An arginine on a strand of the target, a bacterial DUF4911 domain-containing protein, lay against a tryptophan of the starting antibody and formed a salt bridge with one of its glutamates. The site around it mixed acidic side chains with nonpolar ones, including a phenylalanine and a methionine. All structures and effects on binding described here were computed with a model, not measured.

Target sequence: MATNCGTSETIKQRYRVDRSKIAFLRFIIEAYDGLAILTTLDSEAGFIELRIAPGCVRDVETILEDLEHDIMMEKVEI

Starting antibody Fv: VH: QVQLVQSGAEVKKPGSSVKVSCKASGGSSSALIISWVRQAPGQGLEYLGWISISYGSKKYNEKFKGRVTITADKSTSTAYMELSSLRSEDTAVYYCAREEGSGSDDEPDFYWGQGTMVTVSS VL: DVVMTQSPLSLPVTLGQPASISCRSSQSLLFSDGNNYLYWFQQRPGQSPRRLIYKASNRDSGVPDRFSGSGSGTDFTLKISRVEAEDVGVYYCMQEYQLPYTFGQGTKLEIK

Computed backbone of the complex, before any changes:
Amino acid sequence: MATNCGTSETIKQRYRVDRSKIAFLRFIIEAYDGLAILTTLDSEAGFIELRIAPGCVRDVETILEDLEHDIMMEKVEI
Amino acid sequence: QVQLVQSGAEVKKPGSSVKVSCKASGGSSSALIISWVRQAPGQGLEYLGWISISYGSKKYNEKFKGRVTITADKSTSTAYMELSSLRSEDTAVYYCAREEGSGSDDEPDFYWGQGTMVTVSS
Amino acid sequence: DVVMTQSPLSLPVTLGQPASISCRSSQSLLFSDGNNYLYWFQQRPGQSPRRLIYKASNRDSGVPDRFSGSGSGTDFTLKISRVEAEDVGVYYCMQEYQLPYTFGQGTKLEIK
């Protein structure tokens, strides 16, 4: 099982999300060992950053697309 | 206390650019999210976009993408909105607004700047 | 874009009487989390806007309890139970359901 997400060569994507769901999002994302690391940039504003392993971007985005039906979130520019 | 202070009124010619500043002070919010909204004389409000001064994260209203540039200077806690290729219909009061705190029920409060009148006339 | 339509656009009211402002959206603002992403703002003459109501029915800090919001889906209402002189101004609804965020055209409340 891969555990190598979050290196300095990772792909960064930022989202603004429902802040009450940040813990749930972290639980889901980190259940897929090696895909990405979720960092909470600001819990009150709902800002998170995903550091996605190279080659894992599509898998992470597929997970998020499923979650967008139940969690208010938007991808934001860096 | 929480304050947003905007730059002064401007008179511009069509085809030029304007850059409005919004300096944030006070408060405890770490993200320092600044939204930009405009209001043409006698008209309603129109959303332009937002930026986090602290993190640089931003989002534009796609209607204005290509003419609006929103930036920030973290060291001075200042957000900027620049509108290019000005037309007479861009004449408006430009407001910045800031989210602050978590408040009751996990919703941040909103605070507004005093507004900046931009007049575009030939 | 989500179109927000307010009525009436002009609302003369007698001091002490109730006022009601309607806002209709071109699509539902109710998300699967149970929240309506609909907000109400007040702009007093010569002043910047001020948020009154968030998520359809919740009063912001410092907003008098004579203001209340209601509605769900596409139909929303702002009510003022007893209009005071300080309530004169323009009232806007706004949606944050999807980008771009959009405002209603405003309702000008005046004392007659």
């Amino acid at each position: 099982m891969a555990t190598n997400c979050g290196t300095s060569e990772t792909i960064k994507q930022r989202y603004r999300v429902d802040r009450s769901k940040i813990a749930f999002l972290r639980f889901i994302i980190e259940a897929y060992d090696g895909l990405a690391i979720l960092t909470t940039l600001d819990s009150e504003a709902g800002f998170i950053e995903l550091r996605i392993a190279p080659g894992c971007v599509r898998d992470v985005e597929t997970i998020l697309e499923d979650l967008e039906h139940d969690i208010m979130m938007e991808k934001v520019e860096i | 206390q929480v304050q947003l202070v905007q730059s002064g009124a401007e008179v511009k010619k069509p085809g030029s650019s304007v850059k409005v500043s919004c300096k944030a002070s006070g408060g405890s919010s770490s993200a320092l999210i600044i939204s930009w909204v405009r209001q043409a004389p006698g008209q309603g409000l129109e959303y332009l976009g937002w930026i986090s001064i602290s993190y640089g994260s931003k989002k534009y209203n796609e209607k204005f993408k290509g003419r609006v540039t929103i930036t920030a200077d973290k060291s001075t806690s200042t957000a900027y909105m620049e509108l290019s290729s000005l037309r007479s219909e861009d004449t408006a009061v430009y407001y910045c607004a800031r989210e602050e705190g978590s408040g009751s029920d996990d919703e941040p409060d909103f605070y507004w700047g005093q507004g900046t009148m931009v007049t575009v006339s030939s | 874009d989500v179109v927000m339509t307010q009525s009436p656009l002009s609302l003369p009211v007698t001091l002490g009487q109730p006022a009601s402002i309607s806002c209709r959206s071109s699509q539902s603002l109710l998300f699967s989390d149970g929240n309506n992403y609909l907000y109400w703002f007040q702009q007093r003459p010569g002043q910047s806007p001020r948020r009154l109501i968030y998520k359809a029915s919740n009063r912001d800090s410092g907003v008098p309890d004579r203001f209340s919001g209601s509605g769900s889906g596409t139909d929303f209402t702002l009510k003022i139970s007893r209009v005071e002189a300080e309530d004169v101004g323009v009232y806007y609804c706004m949606q944050e359901y999807q980008l771009p965020y959009t405002f209603g055209q405003g309702t000008k409340l005046e004392i007659k």

HC and LC mark the antibody's heavy and light chains, and residues without either label belong to the target, such as that arginine, Arg16. Numbering is sequential along each chain.

## Step 1: LC S32R/Y37I

With LC S32R/Y37I, in CDR-L1, the design ranked far lower than the start. LC Ser32 had hydrogen-bonded to the backbone of His69, and LC Tyr37 had rested against Met72. The model could not place the edited antibody reliably, so neither new contacts nor each edit's share of the loss could be established.

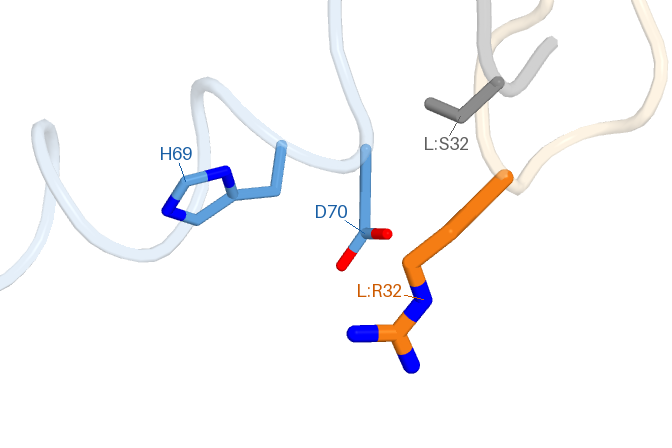
LC S32R near His69 and Asp70, with the old side chain gray, the new one orange and target residues blue. Throughout, dashed lines are the polar contacts of just the one model drawn; the text goes by what most predictions agree on, which may be fewer bonds.

## Step 2: HC A31G

HC A31G made the antibody far less likely to bind, by the model. In CDR-H1, HC Ala31 had touched Asp42 and Phe47 while its backbone hydrogen-bonded to Asp42. No dependable complex emerged with glycine, which may have cost packing and loosened the loop. The starting design remained the current lead.

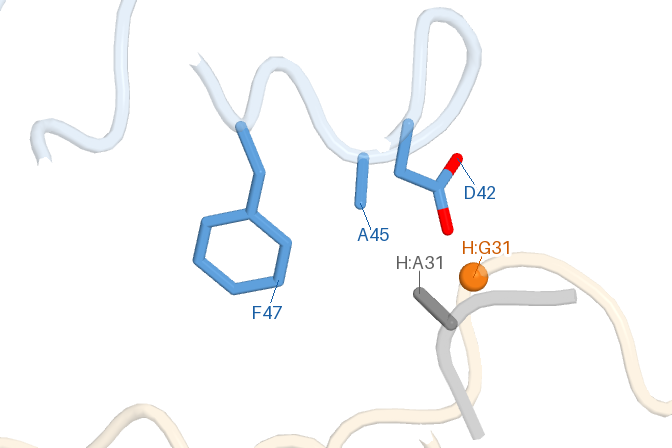
HC A31G with target Asp42, Ala45 and Phe47.

## Step 3: HC S54Y/LC Y97L

Pairing HC S54Y with LC Y97L sent the design far down the ranking. HC Ser54, in CDR-H2, had no consistent target contact, and LC Tyr97, in CDR-L3, only grazed Met72. The new binding geometry was uncertain, and the old contacts did not explain the loss.

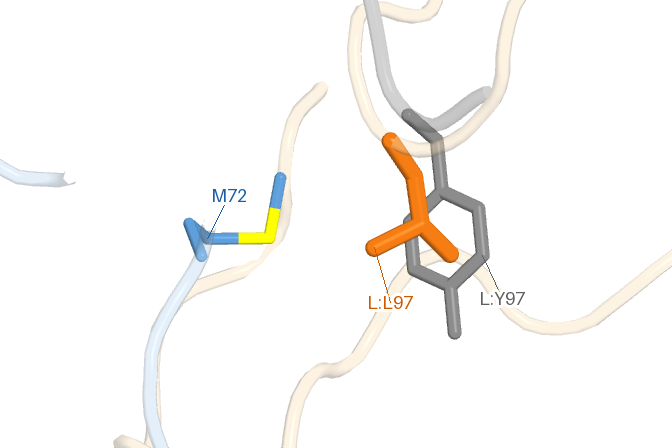
LC Y97L beside target Met72.

## Step 4: HC S57L/S102W

HC S57L/S102W ranked higher and became the current lead. In CDR-H2, HC Ser57 had hydrogen-bonded to Arg14, whereas leucine packed against Arg14, Phe47, Val76 and Ile78. In CDR-H3, HC Ser102 had hardly reached Arg19 and Glu44. Tryptophan spread across Arg16, Val17, Asp18, Met72, Met73 and Glu74, and its backbone hydrogen-bonded to that of Arg19.

Elsewhere, HC Trp50 gained a hydrogen bond to Glu74, while those from HC Ser30 to Asp42 and HC Tyr55 to Arg14 disappeared. Burying more surface probably outweighed the lost bonds, though this step could not divide the credit between the edits.

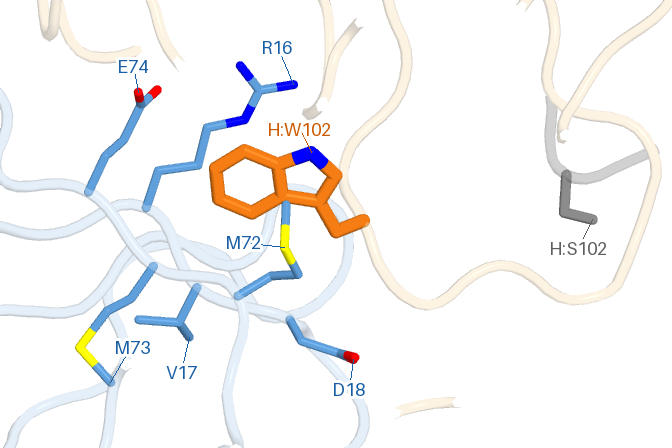
HC S102W among target Arg16, Val17, Asp18, Met72, Met73 and Glu74, with the old binder overlaid on the new pose.

## Step 5: HC G101I

Adding HC G101I made the design more likely to bind, by the model, and the edit was carried forward. The CDR-H3 glycine had only skimmed Arg16, Arg19 and Ala45. Isoleucine settled against Arg19 and Ala45, although HC Tyr55 left Phe47. A branched hydrocarbon plausibly suited alanine's methyl group and the nonpolar stem of arginine, and it may also have stiffened the loop.

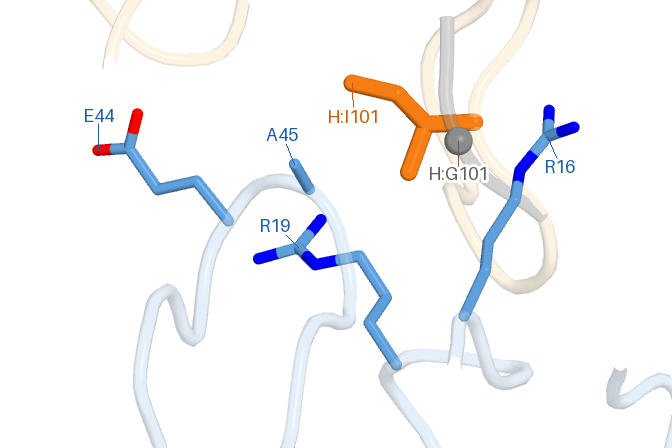
HC G101I with target Arg16, Arg19, Glu44 and Ala45.

## Step 6: HC L57A/W102I

HC L57A/W102I ranked far below the current lead. HC Ala57 kept only Phe47 among leucine's partners. HC Ile102 preserved the backbone bond to Arg19 and much of the packing but fell short of Met73 and Glu74, and HC Trp50 lost its bond to Glu74. Shrinking both side chains probably left too much surface uncovered, though their separate costs were unknown.

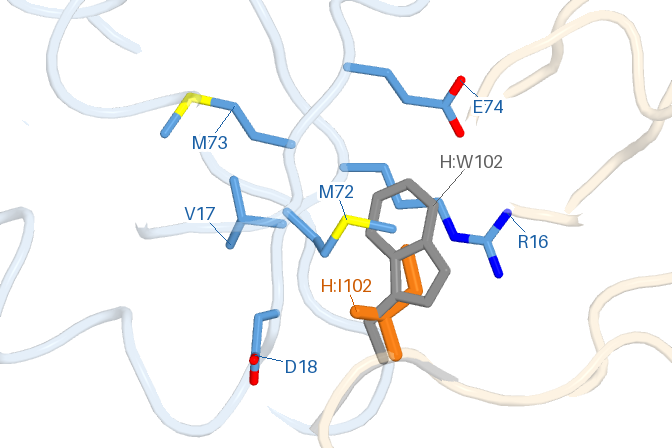
HC W102I with target Arg16 to Asp18 and Met72 to Glu74.

## Step 7: HC W102R

By the model, HC W102R was less likely to bind. Arginine retained the Arg19 backbone bond and the Met72 contact but gave up the rest of tryptophan's packing, and it brought a positive charge close to Arg16. HC Ile101 also slipped off Arg19. The backbone bond was apparently not enough to offset reduced coverage and likely charge repulsion.

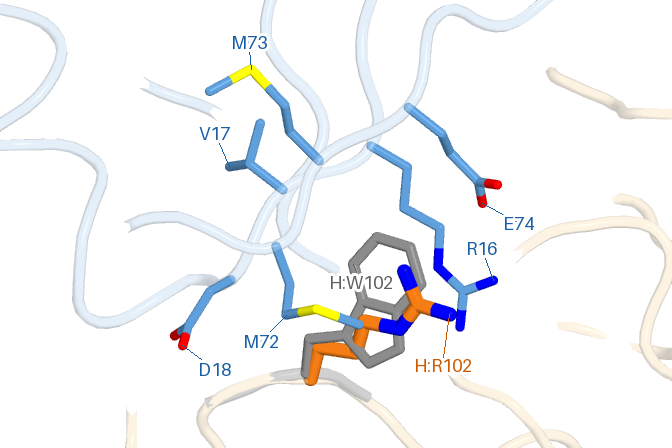
HC W102R near target Arg16, Asp18, Met72 and Glu74.

## Step 8: HC K58H

HC K58H left the ranking about the same and was not kept. At this CDR-H2 position, lysine and histidine both lay against Glu77 and Ile78 and made a backbone-to-backbone hydrogen bond with Glu77. Such a bond needs no particular side chain, which may explain the tolerance.

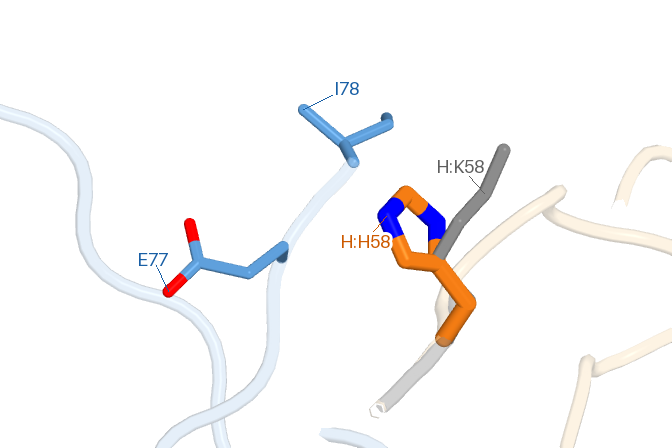
HC K58H beside target Glu77 and Ile78.

## Step 9: LC Y97S/L99K

The CDR-L3 pair LC Y97S/L99K ranked roughly level with the current lead, which stayed in place. LC Ser97 dropped tyrosine's faint touch on Met72. LC Lys99 packed and formed a salt bridge with Glu74, which leucine had merely brushed, but also approached Arg16. Attraction and repulsion may have cancelled, a risk wherever opposite target charges sit close together.

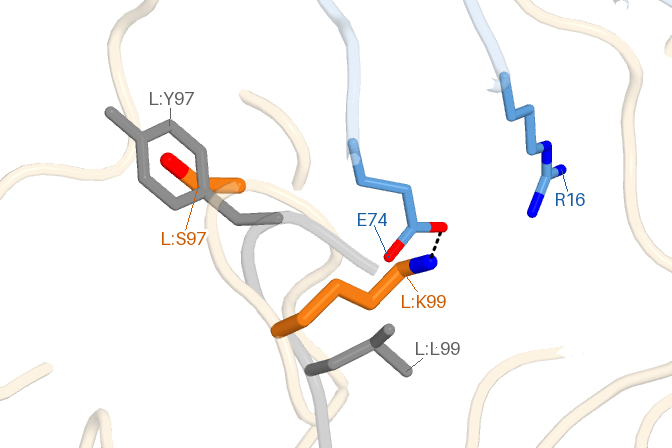
LC Y97S/L99K with target Arg16 and Glu74.

## Step 10: LC F31Y

The design ranked lower with LC F31Y. In CDR-L1, LC Phe31 had covered His69, Asp70, Ile71 and Met72. Tyrosine added hydrogen bonds to the backbones of Ile71 and Met72 but lost His69. A hydroxyl must shed water to enter an interface, and the new bonds perhaps failed to repay that cost and the altered packing.

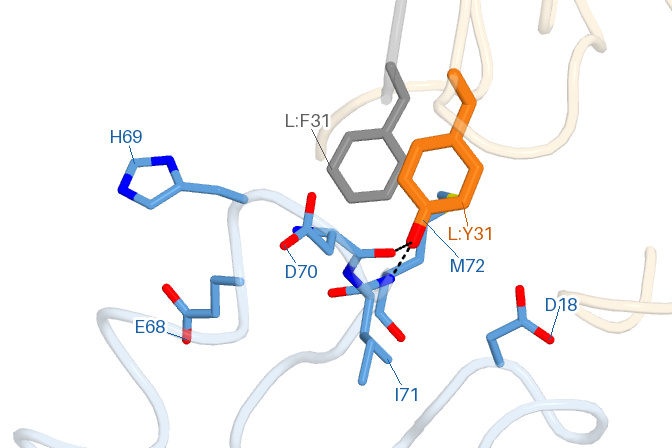
LC F31Y with target Asp18 and the stretch from Glu68 to Met72.

## Step 11: HC A31H/LC D60A

HC A31H/LC D60A was more likely to bind, by the model, and both edits entered the current lead. HC Ala31 had by now come to rest on Glu44 and Ala45. Histidine packed against Asp42 and Glu44 and hydrogen-bonded to them, as its ring can readily do with carboxylates. LC position 60, in CDR-L2, made no lasting target contact before or after. Histidine offered a visible explanation, but neither edit was tested alone.

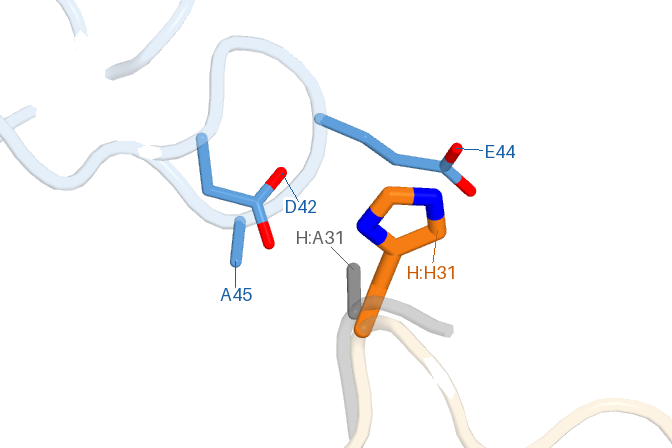
HC A31H with target Asp42, Glu44 and Ala45.

## Step 12: HC S30Y/LC E96M

The ranking was essentially unchanged by HC S30Y/LC E96M, and the pair was left behind. HC position 30, in CDR-H1, only grazed Asp42 as either serine or tyrosine. LC position 96, in CDR-L3, stayed just as marginal to Met72. Neither new side chain seemed to find a useful surface.

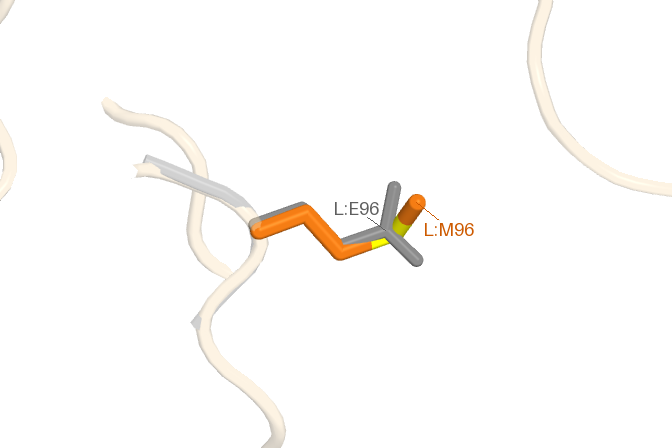
LC E96M, with no target residue close enough to be drawn.

## Step 13: HC W50D

HC W50D ranked far lower. In CDR-H2, HC Trp50 had packed against Arg16, Phe47 and Val76 and hydrogen-bonded to Glu74. Aspartate held no stable contact with the target. The salt bridge from HC Glu99 to Arg16 also vanished, as did the bond from HC Lys59 to the Lys75 backbone, suggesting that the large ring had helped organize its surroundings.

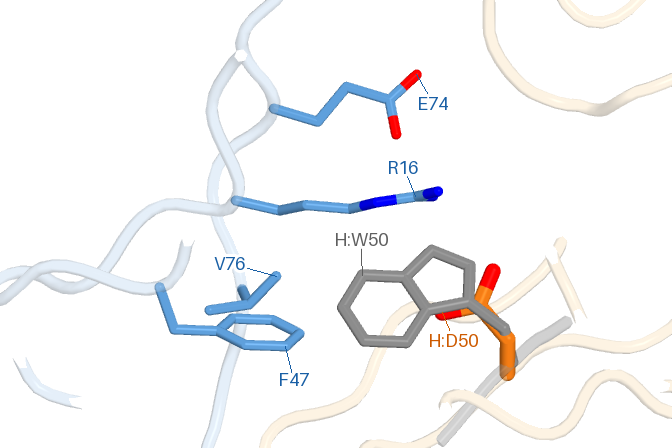
HC W50D with target Arg16, Phe47, Glu74 and Val76.

## Step 14: HC I33H

The model rated HC I33H far less likely to bind. Both isoleucine and histidine touched Phe47 from CDR-H1, but packing was lost between HC His31 and Asp42, HC Tyr55 and Leu41, and HC Ile101 and Arg19. HC Tyr55 gained a bond to Asp42 and contact with Phe47. The polar ring may have displaced its neighbors, though the contacts only partly explained so large a drop.

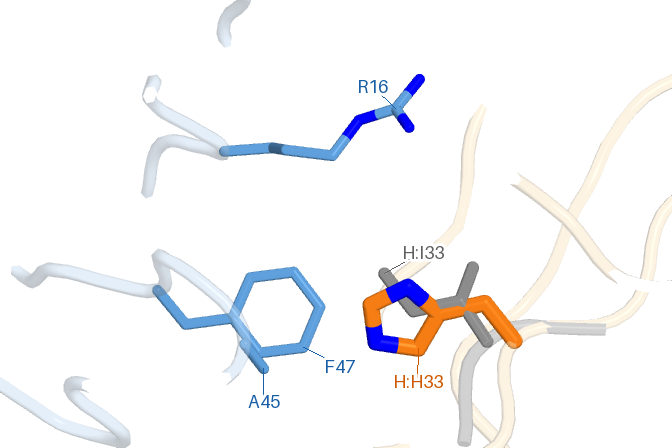
HC I33H near target Arg16, Ala45 and Phe47.

## Step 15: HC W102Y/LC F31Y

Together, HC W102Y/LC F31Y ranked below the current lead. HC Tyr102 kept the Arg19 backbone bond and most of the packing, but lost Met73 and met Glu74 through a hydrogen bond instead. LC Tyr31 bonded to Asp18 and the Met72 backbone while leaving His69 and Asp70. Since LC F31Y had already lowered the ranking alone, the loss could not be pinned on HC Tyr102.

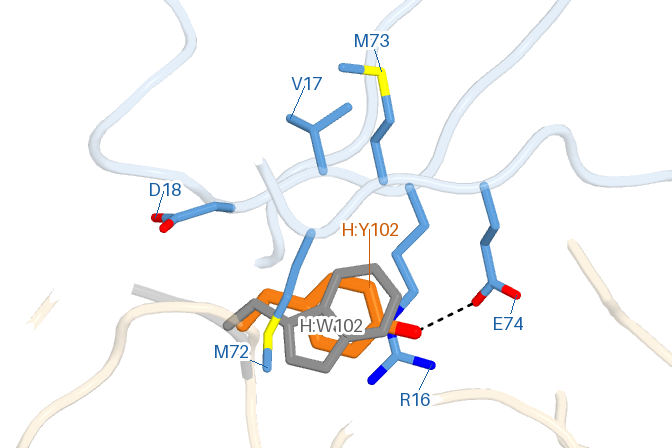
HC W102Y with target Arg16 to Asp18 and Met72 to Glu74.

## Step 16: HC W50L/LC F31W

A large fall in rank followed HC W50L/LC F31W. HC Leu50 scarcely reached Arg16 and Glu74 and no longer met Phe47 or Val76. LC Trp31 kept Asp70, Ile71 and Met72 but lost His69, and LC Tyr37 came away from Met72. Leucine was probably too small for its place, and tryptophan may have crowded CDR-L1, so either could have contributed.

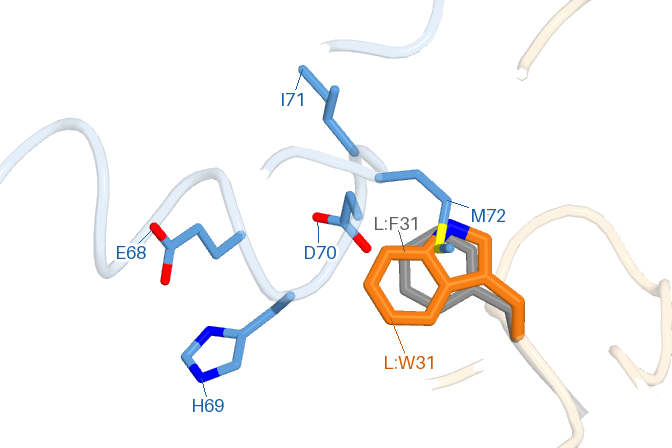
LC F31W along target Glu68, His69, Asp70, Ile71 and Met72.

## Step 17: HC W50E/G56H

HC W50E/G56H left the antibody far less likely to bind, by the model. HC Glu50 formed a salt bridge with Arg16, but sat near the like-charged Glu74 and lacked tryptophan's packing. Also in CDR-H2, HC His56 only brushed Glu77 and Ile78, as glycine had. Although the edits were not separated, the result fitted the idea that HC position 50 needed a broad ring.

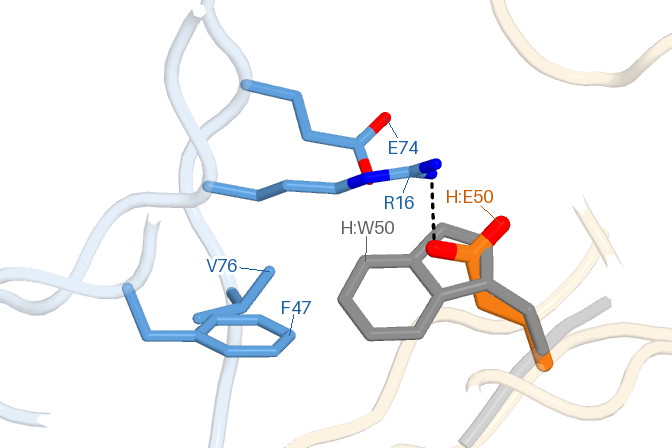
HC W50E with target Arg16, Phe47, Glu74 and Val76.

## The resulting design

The best design was the current lead from step 11, carrying HC A31H/S57L/G101I/S102W and LC D60A. It ranked far higher than the start, and its interface was predicted with confidence.

Final sequence: VH: QVQLVQSGAEVKKPGSSVKVSCKASGGSSSHLIISWVRQAPGQGLEYLGWISISYGLKKYNEKFKGRVTITADKSTSTAYMELSSLRSEDTAVYYCAREEIWGSDDEPDFYWGQGTMVTVSS VL: DVVMTQSPLSLPVTLGQPASISCRSSQSLLFSDGNNYLYWFQQRPGQSPRRLIYKASNRASGVPDRFSGSGSGTDFTLKISRVEAEDVGVYYCMQEYQLPYTFGQGTKLEIK

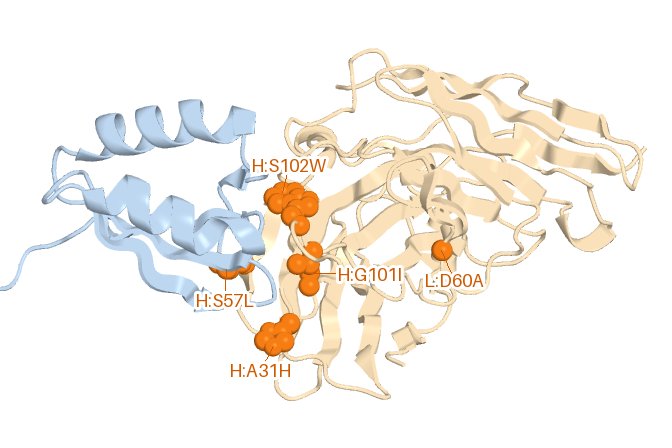
The whole final complex, with the target pale blue, the binder pale orange and side chains that differ from the start as orange spheres.

## What this target wants

The predictions favored broad, close packing around Arg16, Phe47 and Met72. Tryptophans at HC positions 50 and 102 carried the center, supported by isoleucine at HC positions 33 and 101 and leucine at HC position 57. Phenylalanine was preferred at LC position 31, along His69 to Met72. The favored design also had well-placed polar partners: HC His31 for Asp42 and Glu44, HC Glu99 for Arg16, and backbone bonds from HC positions 58 and 102.

The predictions argued against shrinking the central side chains or exchanging them for charges, since Arg16 and Glu74 lay close enough for a group attracted by one to be repelled by the other. They also disfavored glycine at HC position 31, histidine at HC position 33 and tyrosine at LC position 31, as well as the pairs LC S32R/Y37I and HC S54Y/LC Y97L. A new hydrogen bond or salt bridge was no assurance of better predicted binding, especially when existing packing was lost with it.